The target was a bacterial ester cyclase.

Target sequence: MHPNEMLVRRWFQEVWNERRLEAADELLCEDCAATDLHSGAGRSREEMKQLCTRLQQAIPDITFTVEEVLAADDRVALRWRARGSAAGPAGPVPVDIGGLSFAHIEGGRATRIWDAWDKLGLLQQLGHIPRELDPAAML

Starting nanobody sequence, numbered sequentially along the chain: QVQLVESGGGLVQPGGSLRLSCAASRSISNIEYAGWYRQAPGKERESVASHLPGGITYYADSVKGRFTISRDNAKNTVYLQMNSLKPEDTAVYYCTTLDLDKFEYSWGQGTQVTVSS

Structure prediction before any mutation:
């Protein structure tokens, strides 16, 4: 297994699944920048730890599965899923959301991360917007 | 966490109007979703109106053309303008916001709307 593939698998398993936030200090550079491609929001390593905490508070049973990883040199691309039970309008709602990430890794630590995940699908699964959308309404 | 407080409910005659307000305890300018739900006695809570980035809105079929969702980011407030009210609009109305970048999901405690002669 490529070392950089192992790094991204540890990131999801140790930090996001097992809540070992201190592992982020081993896996991400201090000045690591993570970008949400949908909103353009940038996050520091410490902001990623805060995000992990808030997600686990919102969806306490959230579990991430790494589906496929392509690692070459200092670059990693992966697809993943997140599953759990979110609080919905009429009680708990199962959610199952796919995502893609791209990362630059130097010296055994991530330096840049780009994430895209199905925010629209989450809103649909929560019942906040219709599952069948009028494309004109999205414009 | 964001706290949401609804106001503006009350008793109104059929054909009347009400404007509901949902005050947020801090900035809502970066949220992905704000919405209004309602729950009538003996029924499940249902979506009424949704407000997404870019001014995109959705409405339940039963309220289209009568209700308008809006927000004022300077006042951290989400509004529901309710016109041509009908007895079947009688419900507790709830405000909700979802910030997907911060994973903050909030609900208000609700405000009663009663449409009766």
């Amino acid at each position: 297994m490529h070392p950089n593939e192992m790094l991204v698998r540890r990131w999801f398993q140790e930090v996001w699944n097992e809540r070992r936030l201190e592992a982020a200090d081993e896996l991400l550079c201090e000045d690591c920048a993570a970008t949400d491609l949908h909103s353009g929001a940038g996050r520091s390593r410490e902001e990623m730890k805060q995000l992990c905490t808030r997600l686990q508070q919102a969806i306490p049973d959230i579990t991430f599965t790494v589906e496929e990883v392509l690692a070459a040199d200092d670059r990693v691309a992966l697809r993943w899923r997140a599953r759990g039970s979110a609080a919905g309008p009429a009680g708990p709602v199962p959610v199952d959301i796919g995502g893609l990430s791209f990362a630059h890794i130097e010296g055994g630590r991530a330096t840049r991360i780009w994430d895209a995940w199905d925010k629209l699908g989450l809103l649909q699964q929560l019942g906040h917007i219709p599952r069948e959308l009028d494309p004109a309404a999205m414009l | 966490q964001v706290q949401l407080v609804e106001s503006g409910g009350g008793l109104v005659q059929p054909g009347g109007s009400l404007r509901l307000s949902c005050a947020a305890s801090r900035s809502i300018s970066n949220i992905e979703y704000a919405g209004w739900y309602r729950q009538a006695p003996g029924k499940e809570r249902e979506s009424v109106a949704s407000h997404l980035p870019g001014g995109i809105t959705y409405y339940a079929d039963s309220v289209k053309g009568r209700f308008t969702i809006s927000r004022d980011n300077a006042k951290n407030t989400v509004y529901l303008q309710m016109n041509s009210l009908k007895p079947e609009d009688t419900a507790v109305y709830y405000c909700t916001t979802l910030d997907l970048d911060k994973f903050e999901y909030s609900w208000g405690q609700g405000t009663q709307v009663t449409v009766s002669s």

All structures and outcomes described here were computed predictions, not experimental measurements.

## Candidate 1

Mutation of binder tyrosine 58 to isoleucine, in CDR2, left predicted binding essentially unchanged. The tyrosine had rested against target Ile129, Pro130, Leu133 and Ala137, whereas isoleucine reached only Ile129 and Pro130. A new contact between binder Trp107 and target His128 may have offset the loss. The starting design remained the current lead.

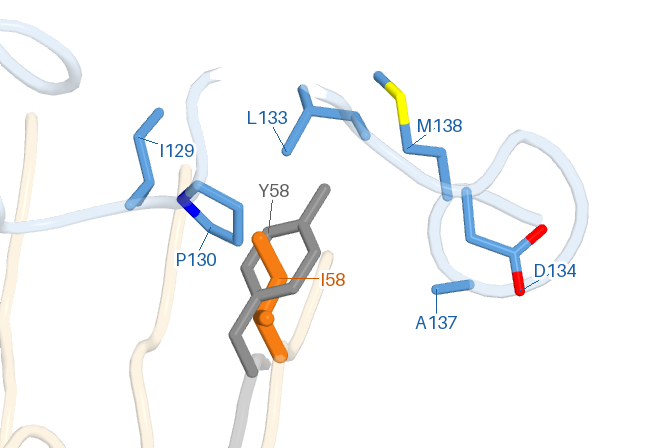
Tyrosine 58 to isoleucine near target Ile129, Pro130, Leu133 and Ala137, with the old side chain gray, the new one orange and target residues blue. Each close-up shows one of several predicted models, with close polar atoms joined by dashes; only those that persist from model to model count as bonds in the text.

## Candidate 2

Tyrosine 58 to tryptophan, leucine 100 to glutamate and aspartate 101 to lysine were together predicted to impair binding severely. The binder could not be placed reliably, so its new contacts were unknown. In CDR3, Leu100 had lain against target Trp117, Lys119 and Leu123, and Asp101 had formed salt bridges with target Arg43 and Lys119. Charge at a hydrophobic contact and a lysine facing basic residues were both plausible liabilities.

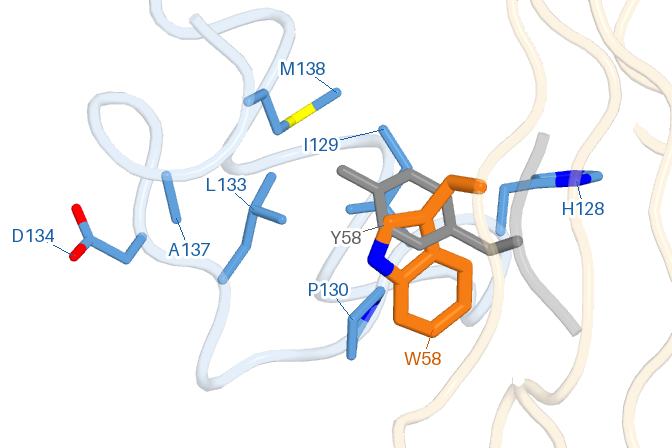
Tyrosine 58 to tryptophan, shown with target Ile129, Pro130, Leu133 and Ala137.

## Candidate 3

With tyrosine 58 to phenylalanine, leucine 100 to glycine and phenylalanine 103 to isoleucine, predicted binding was much weaker. No dependable model of the complex emerged. Binder Phe103, in CDR3, had contacted target Leu51, Arg54, Leu55 and Trp117. Removing its ring along with the Leu100 side chain probably stripped much of the nonpolar cover from target Trp117.

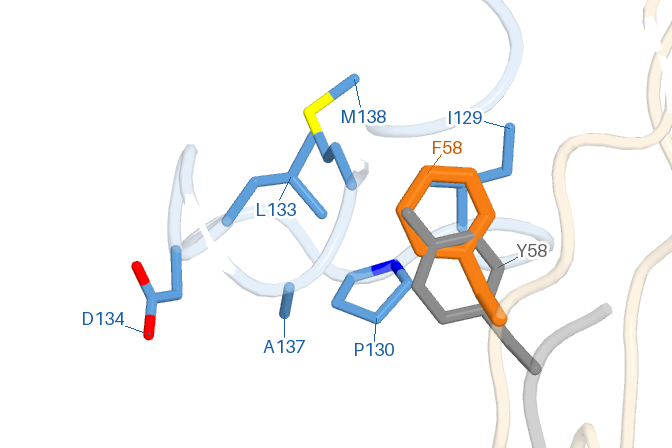
Tyrosine 58 to phenylalanine, shown with target Ile129, Pro130, Leu133 and Ala137.

## Candidate 4

Isoleucine 56 to glycine, in CDR2, was predicted to improve binding. The isoleucine had leaned on target Met138, which glycine only grazed. Binder Ser47 replaced Ser50 as hydrogen-bond partner to the target His128 backbone, and binder Asp101 lost its hydrogen bonds to target Ser39 and Arg43. These contacts did not explain the gain, although glycine may have eased the loop's conformation. This candidate became the current lead.

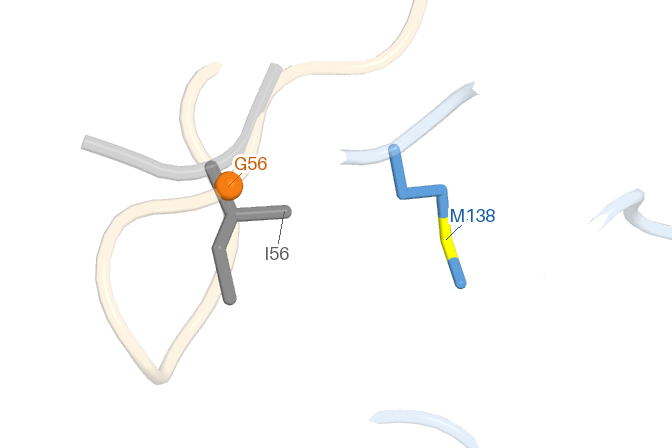
Isoleucine 56 to glycine beside target Met138, with the old binder superimposed on the new pose.

## Candidate 5

After mutation of proline 53 to lysine, tyrosine 58 to phenylalanine and glutamate 104 to aspartate, the modelled interface improved. Binder Phe58 kept target Ile129, Pro130 and Leu133 and added Ala137 and Met138, a nonpolar patch that may suit a ring without a hydroxyl. Binder Lys53 gave up the proline's contacts with target Lys119 and Leu123, and position 104 had no stable partner before or after.

Elsewhere, binder Phe103 regained contact with target Leu51 and Trp117, while binder Glu32 lost its salt bridge to target Lys119. No single mutation could be credited, and all three entered the current lead.

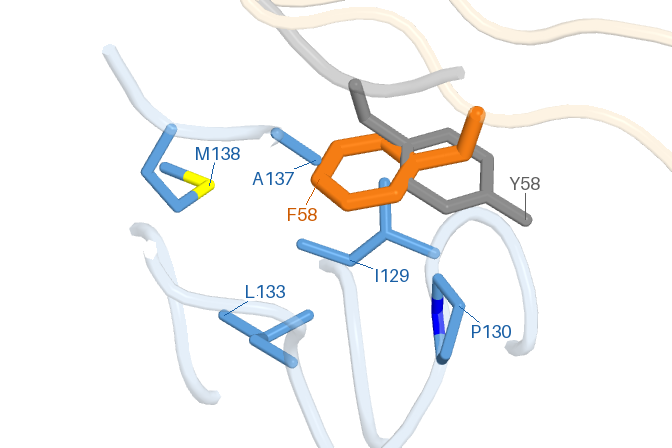
Tyrosine 58 to phenylalanine among target Ile129, Pro130, Leu133, Ala137 and Met138.

## Candidate 6

The combination of tyrosine 33 to glutamine, threonine 57 to histidine and phenylalanine 103 to methionine was inferior by the score. In CDR1, Gln33 kept the hydrogen bond to target His128 but lost target Leu123. Binder Met103 contacted target Leu51, Arg54 and Leu55 but not Trp117, and position 57 stayed peripheral. Binder Tyr37 also lost its hydrogen bonds to target Gly127 and His128. The flexible replacements may have filled the site less well than the rings.

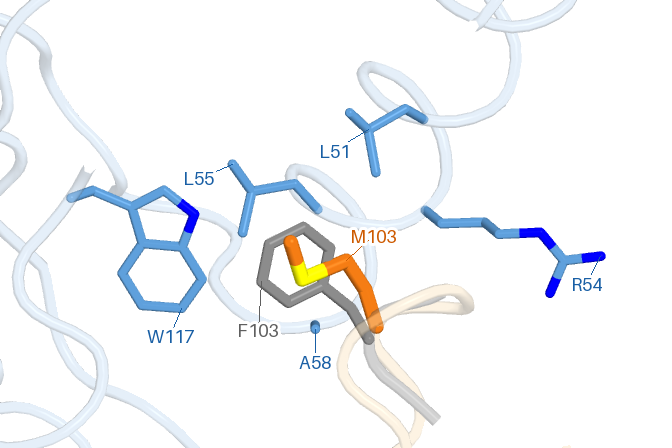
Phenylalanine 103 to methionine near target Leu51, Arg54, Leu55 and Trp117.

## Candidate 7

Tyrosine 33 to arginine, phenylalanine 58 to valine and tyrosine 105 to asparagine made predicted binding far weaker. Both binder tyrosines had hydrogen-bonded to target His128. Arg33 stayed against it without that bond, and Asn105 scarcely reached it. Binder Val58 retained target Ile129 and Pro130 but lost Leu133, Ala137 and Met138. The combined polar and nonpolar losses probably accounted for the large decline.

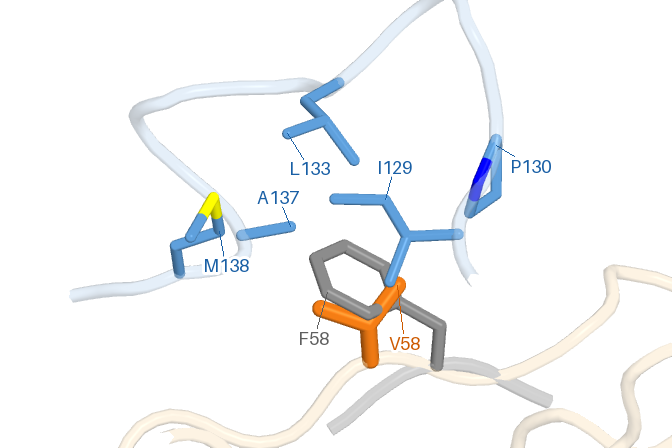
Phenylalanine 58 to valine, shown with target Ile129, Pro130, Leu133, Ala137 and Met138.

## Candidate 8

With tyrosine 33 to isoleucine, leucine 100 to serine and phenylalanine 103 to leucine, the modelled interface deteriorated sharply. Binder Ile33 lacked the hydrogen bond to target His128. Binder Ser100 hydrogen-bonded to target Lys119 but surrendered Trp117 and Leu123. Binder Leu103 kept target Leu55 while shifting from Leu51 and Trp117 toward Ala58, Ile59 and Leu122. The new contacts apparently could not make up for those lost.

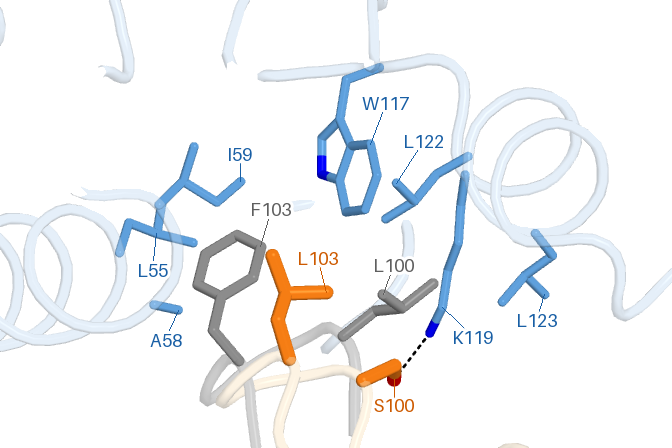
Phenylalanine 103 to leucine and leucine 100 to serine near target Leu55, Trp117, Lys119 and Leu122.

## Candidate 9

Tyrosine 33 to leucine was predicted to impair binding. Leucine preserved contact with target Leu123 and His128 but could not hydrogen-bond to the histidine. Binder Tyr37 also lost its hydrogen bonds to target Gly127 and His128. This isolated mutation suggested that hydrophobic bulk alone was insufficient at position 33.

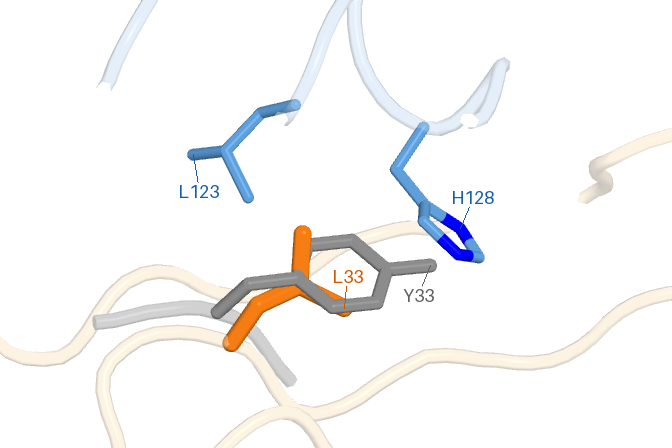
Tyrosine 33 to leucine beside target Leu123 and His128.

## Candidate 10

Mutation of tyrosine 33 to histidine gave weaker predicted binding. The new ring still met target Leu123 and His128, but the hydrogen bond to His128 disappeared, as did that from binder Tyr37 to the target Gly127 backbone. Although aromatic and polar, histidine probably lacked the reach of the tyrosine hydroxyl.

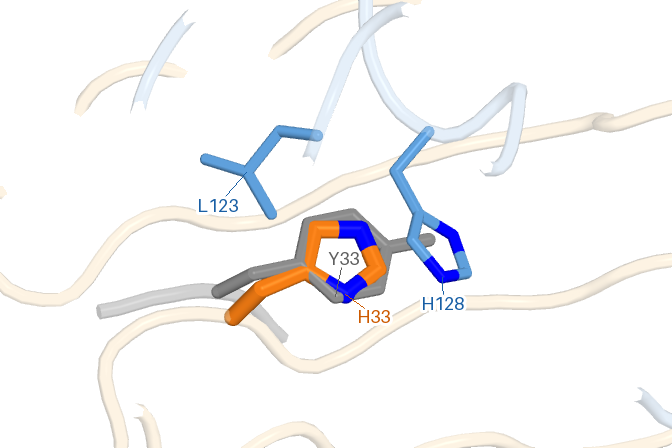
Tyrosine 33 to histidine beside target Leu123 and His128.

## Candidate 11

The candidate carrying tyrosine 33 to glutamate, serine 50 to tyrosine and phenylalanine 103 to glycine was far inferior by the score. Its placement was too uncertain to assign contacts. Binder Tyr33 and Ser50 had both hydrogen-bonded to target His128, and a bulky residue at position 50 may have crowded that site. Glycine also left no side chain to cover target Leu51, Leu55 and Trp117.

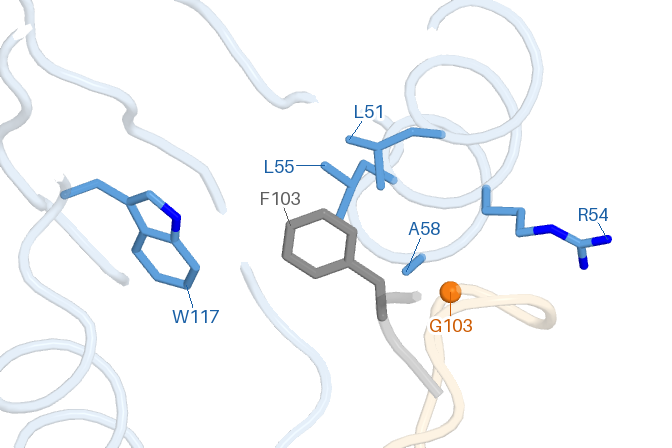
Phenylalanine 103 to glycine, shown with target Leu51, Arg54, Leu55 and Trp117.

## Candidate 12

Tyrosine 33 to phenylalanine, leucine 52 to arginine and phenylalanine 103 to tyrosine were predicted to impair binding greatly. Binder Phe33 contacted target Leu123 and Ile129 but no longer His128, from which binder Tyr37 also disengaged. Binder Arg52 lost the leucine's light contacts with nonpolar target residues. Because binder Tyr103 retained target Leu51, Leu55 and Trp117, disruption around target His128 seemed the likelier cause, though it was not isolated.

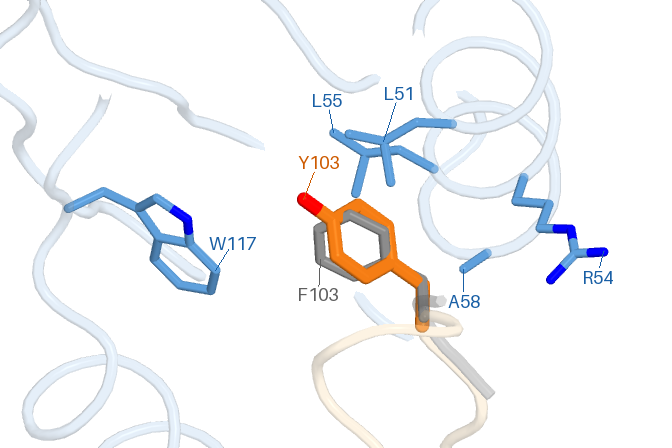
Phenylalanine 103 to tyrosine near target Leu51, Arg54, Leu55 and Trp117.

## Candidate 13

With serine 29 to alanine, alanine 34 to valine and lysine 102 to arginine, predicted binding was stronger. Binder Lys102 had only brushed target Arg54, whereas Arg102 formed a backbone hydrogen bond to it. Binder Leu52 also settled against target Ile129 and Met138. Positions 29 and 34 made no persistent target contact before or after, so any contribution was presumably indirect, perhaps through loop positioning. All three mutations were carried into the current lead.

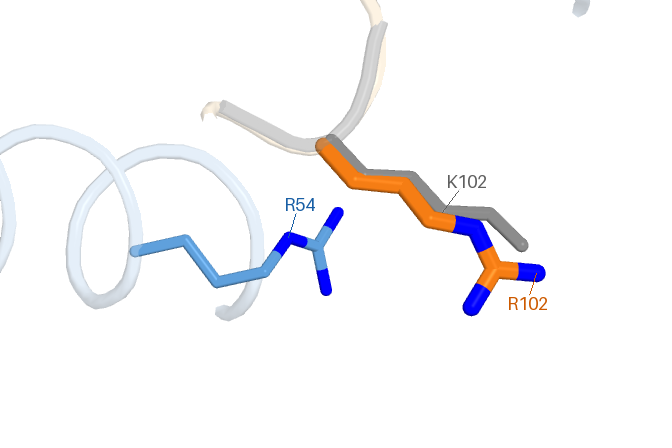
Lysine 102 to arginine beside target Arg54.

## Candidate 14

On mutation of phenylalanine 103 to glutamine, the modelled interface deteriorated. Glutamine kept target Arg54 and Leu55 and reached Ala58, but lost Leu51 and Trp117. Nearby, binder Asp101 lost its hydrogen bonds to target Ser39 and Arg43 and its salt bridge to Lys119. A polar amide appeared ill suited to this largely hydrophobic patch and may have unsettled CDR3.

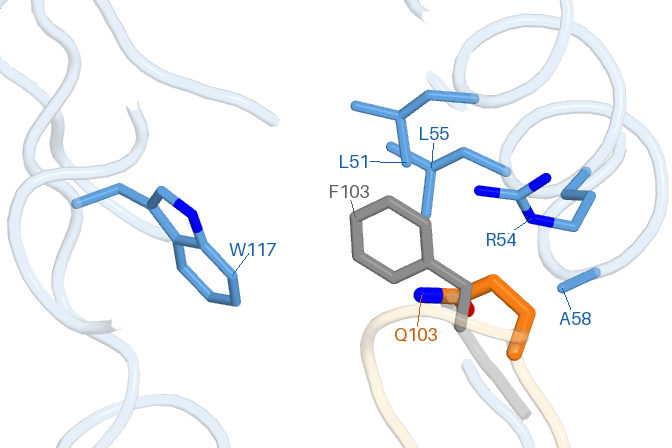
Phenylalanine 103 to glutamine among target Leu51, Arg54, Leu55, Ala58 and Trp117.

## Candidate 15

Tyrosine 33 to leucine, lysine 53 to leucine and tyrosine 105 to glutamate together weakened predicted binding. Binder Leu33 again lacked the hydrogen bond to target His128, and Leu53 found no stable partner. Binder Tyr105 had lain against target Ala87, Gly88 and His128 and hydrogen-bonded to the histidine, which Glu105 hardly reached. Since Leu33 alone had been unfavorable in an earlier lead, the effect of the other mutations remained uncertain.

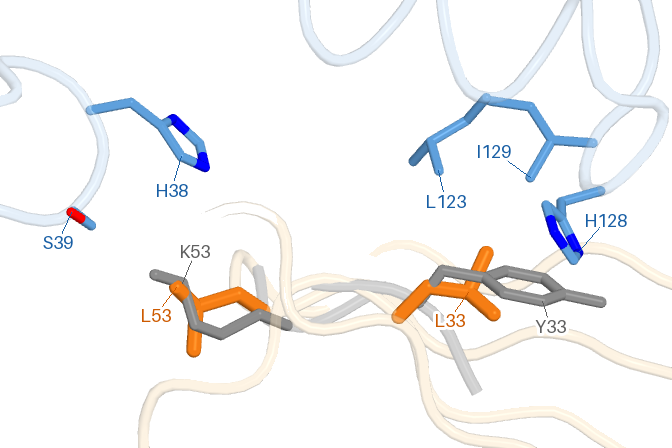
Tyrosine 33 to leucine and lysine 53 to leucine, shown with target His38, Ser39, Leu123 and His128.

## Candidate 16

Aspartate 101 to isoleucine was inferior by the score. The backbone hydrogen bond to target Arg43 survived, but the salt bridges to target Arg43 and Lys119 and the hydrogen bond to Ser39 were lost. These interactions apparently outweighed any repulsion between the aspartate and nearby target Asp36.

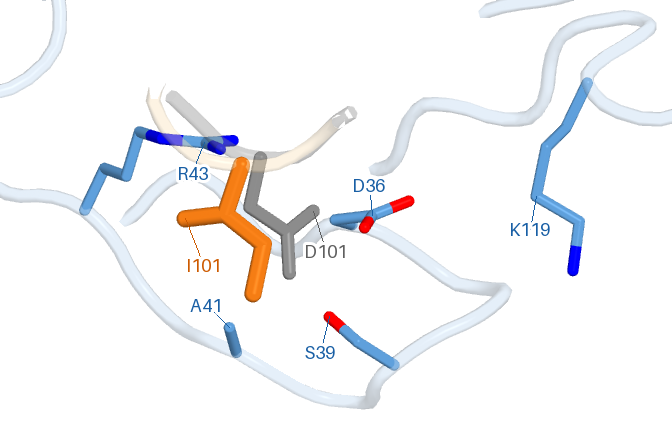
Aspartate 101 to isoleucine near target Asp36, Ser39, Arg43 and Lys119.

## Candidate 17

After mutation of threonine 57 to asparagine, phenylalanine 103 to methionine and tyrosine 105 to leucine, predicted binding was much weaker. Binder Met103 held target Arg54 and Leu55 but lost Leu51 and Trp117. Binder Leu105 only skimmed target Ala87 and His128, without the tyrosine's hydrogen bond. Position 57 remained marginal, so the loss of both CDR3 rings was the more plausible explanation.

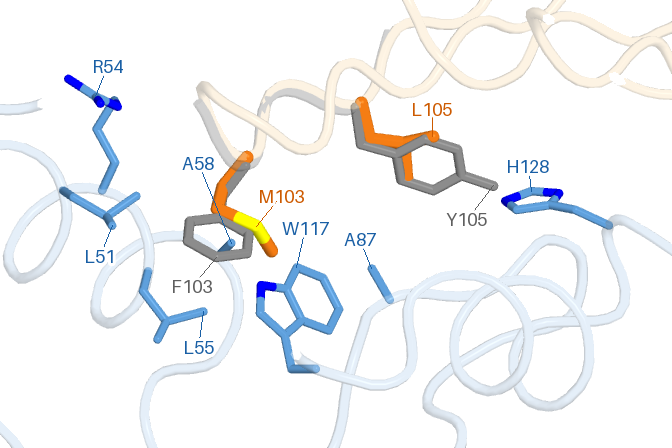
Phenylalanine 103 to methionine and tyrosine 105 to leucine near target Leu51, Leu55, Ala87, Trp117 and His128.

## Final design and target preferences

Candidate 13 was the best design overall, with far stronger predicted binding than the starting nanobody. Its accumulated mutations gave Ala29, Val34, Lys53, Gly56, Phe58, Arg102 and Asp104.

Final sequence: QVQLVESGGGLVQPGGSLRLSCAASRSIANIEYVGWYRQAPGKERESVASHLKGGGTFYADSVKGRFTISRDNAKNTVYLQMNSLKPEDTAVYYCTTLDLDRFDYSWGQGTQVTVSS

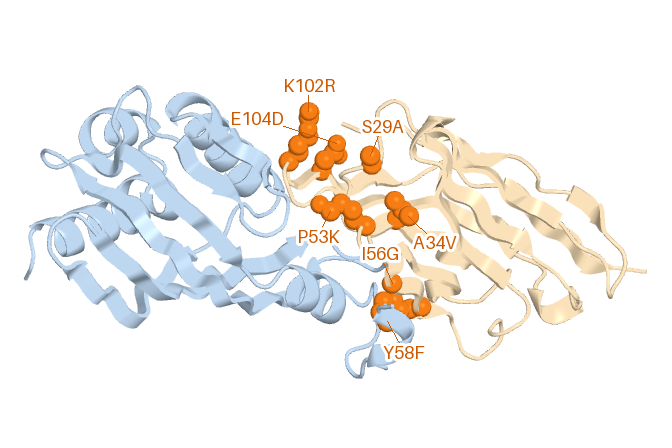
The final complex, with the target pale blue, the binder pale orange and side chains that differ from the start as orange spheres.

The predictions favored a binder that surrounded target His128 with aromatic rings and hydrogen bonds. Binder Tyr33, Tyr37 and Tyr105 supplied both, while Ser50 bonded to the histidine's backbone. The evidence was clearest for Tyr33, which neither leucine nor histidine matched.

In CDR3, they favored phenylalanine at 103 against target Leu51, Leu55 and Trp117, and aspartate at 101 between target Arg43 and Lys119. Hydrophobic leucine at 100, beside target Trp117, was supported only by combined mutations. In CDR2, the preferred arrangement had glycine at 56, with nonpolar Leu52 and Phe58 covering the patch around target Ile129 and Met138, although isoleucine at 58 had been tolerated in the starting design.

The predictions argued against removing hydrogen-bond partners of target His128, placing small or polar side chains at binder positions 100 and 103, and giving up the negative charge at position 101.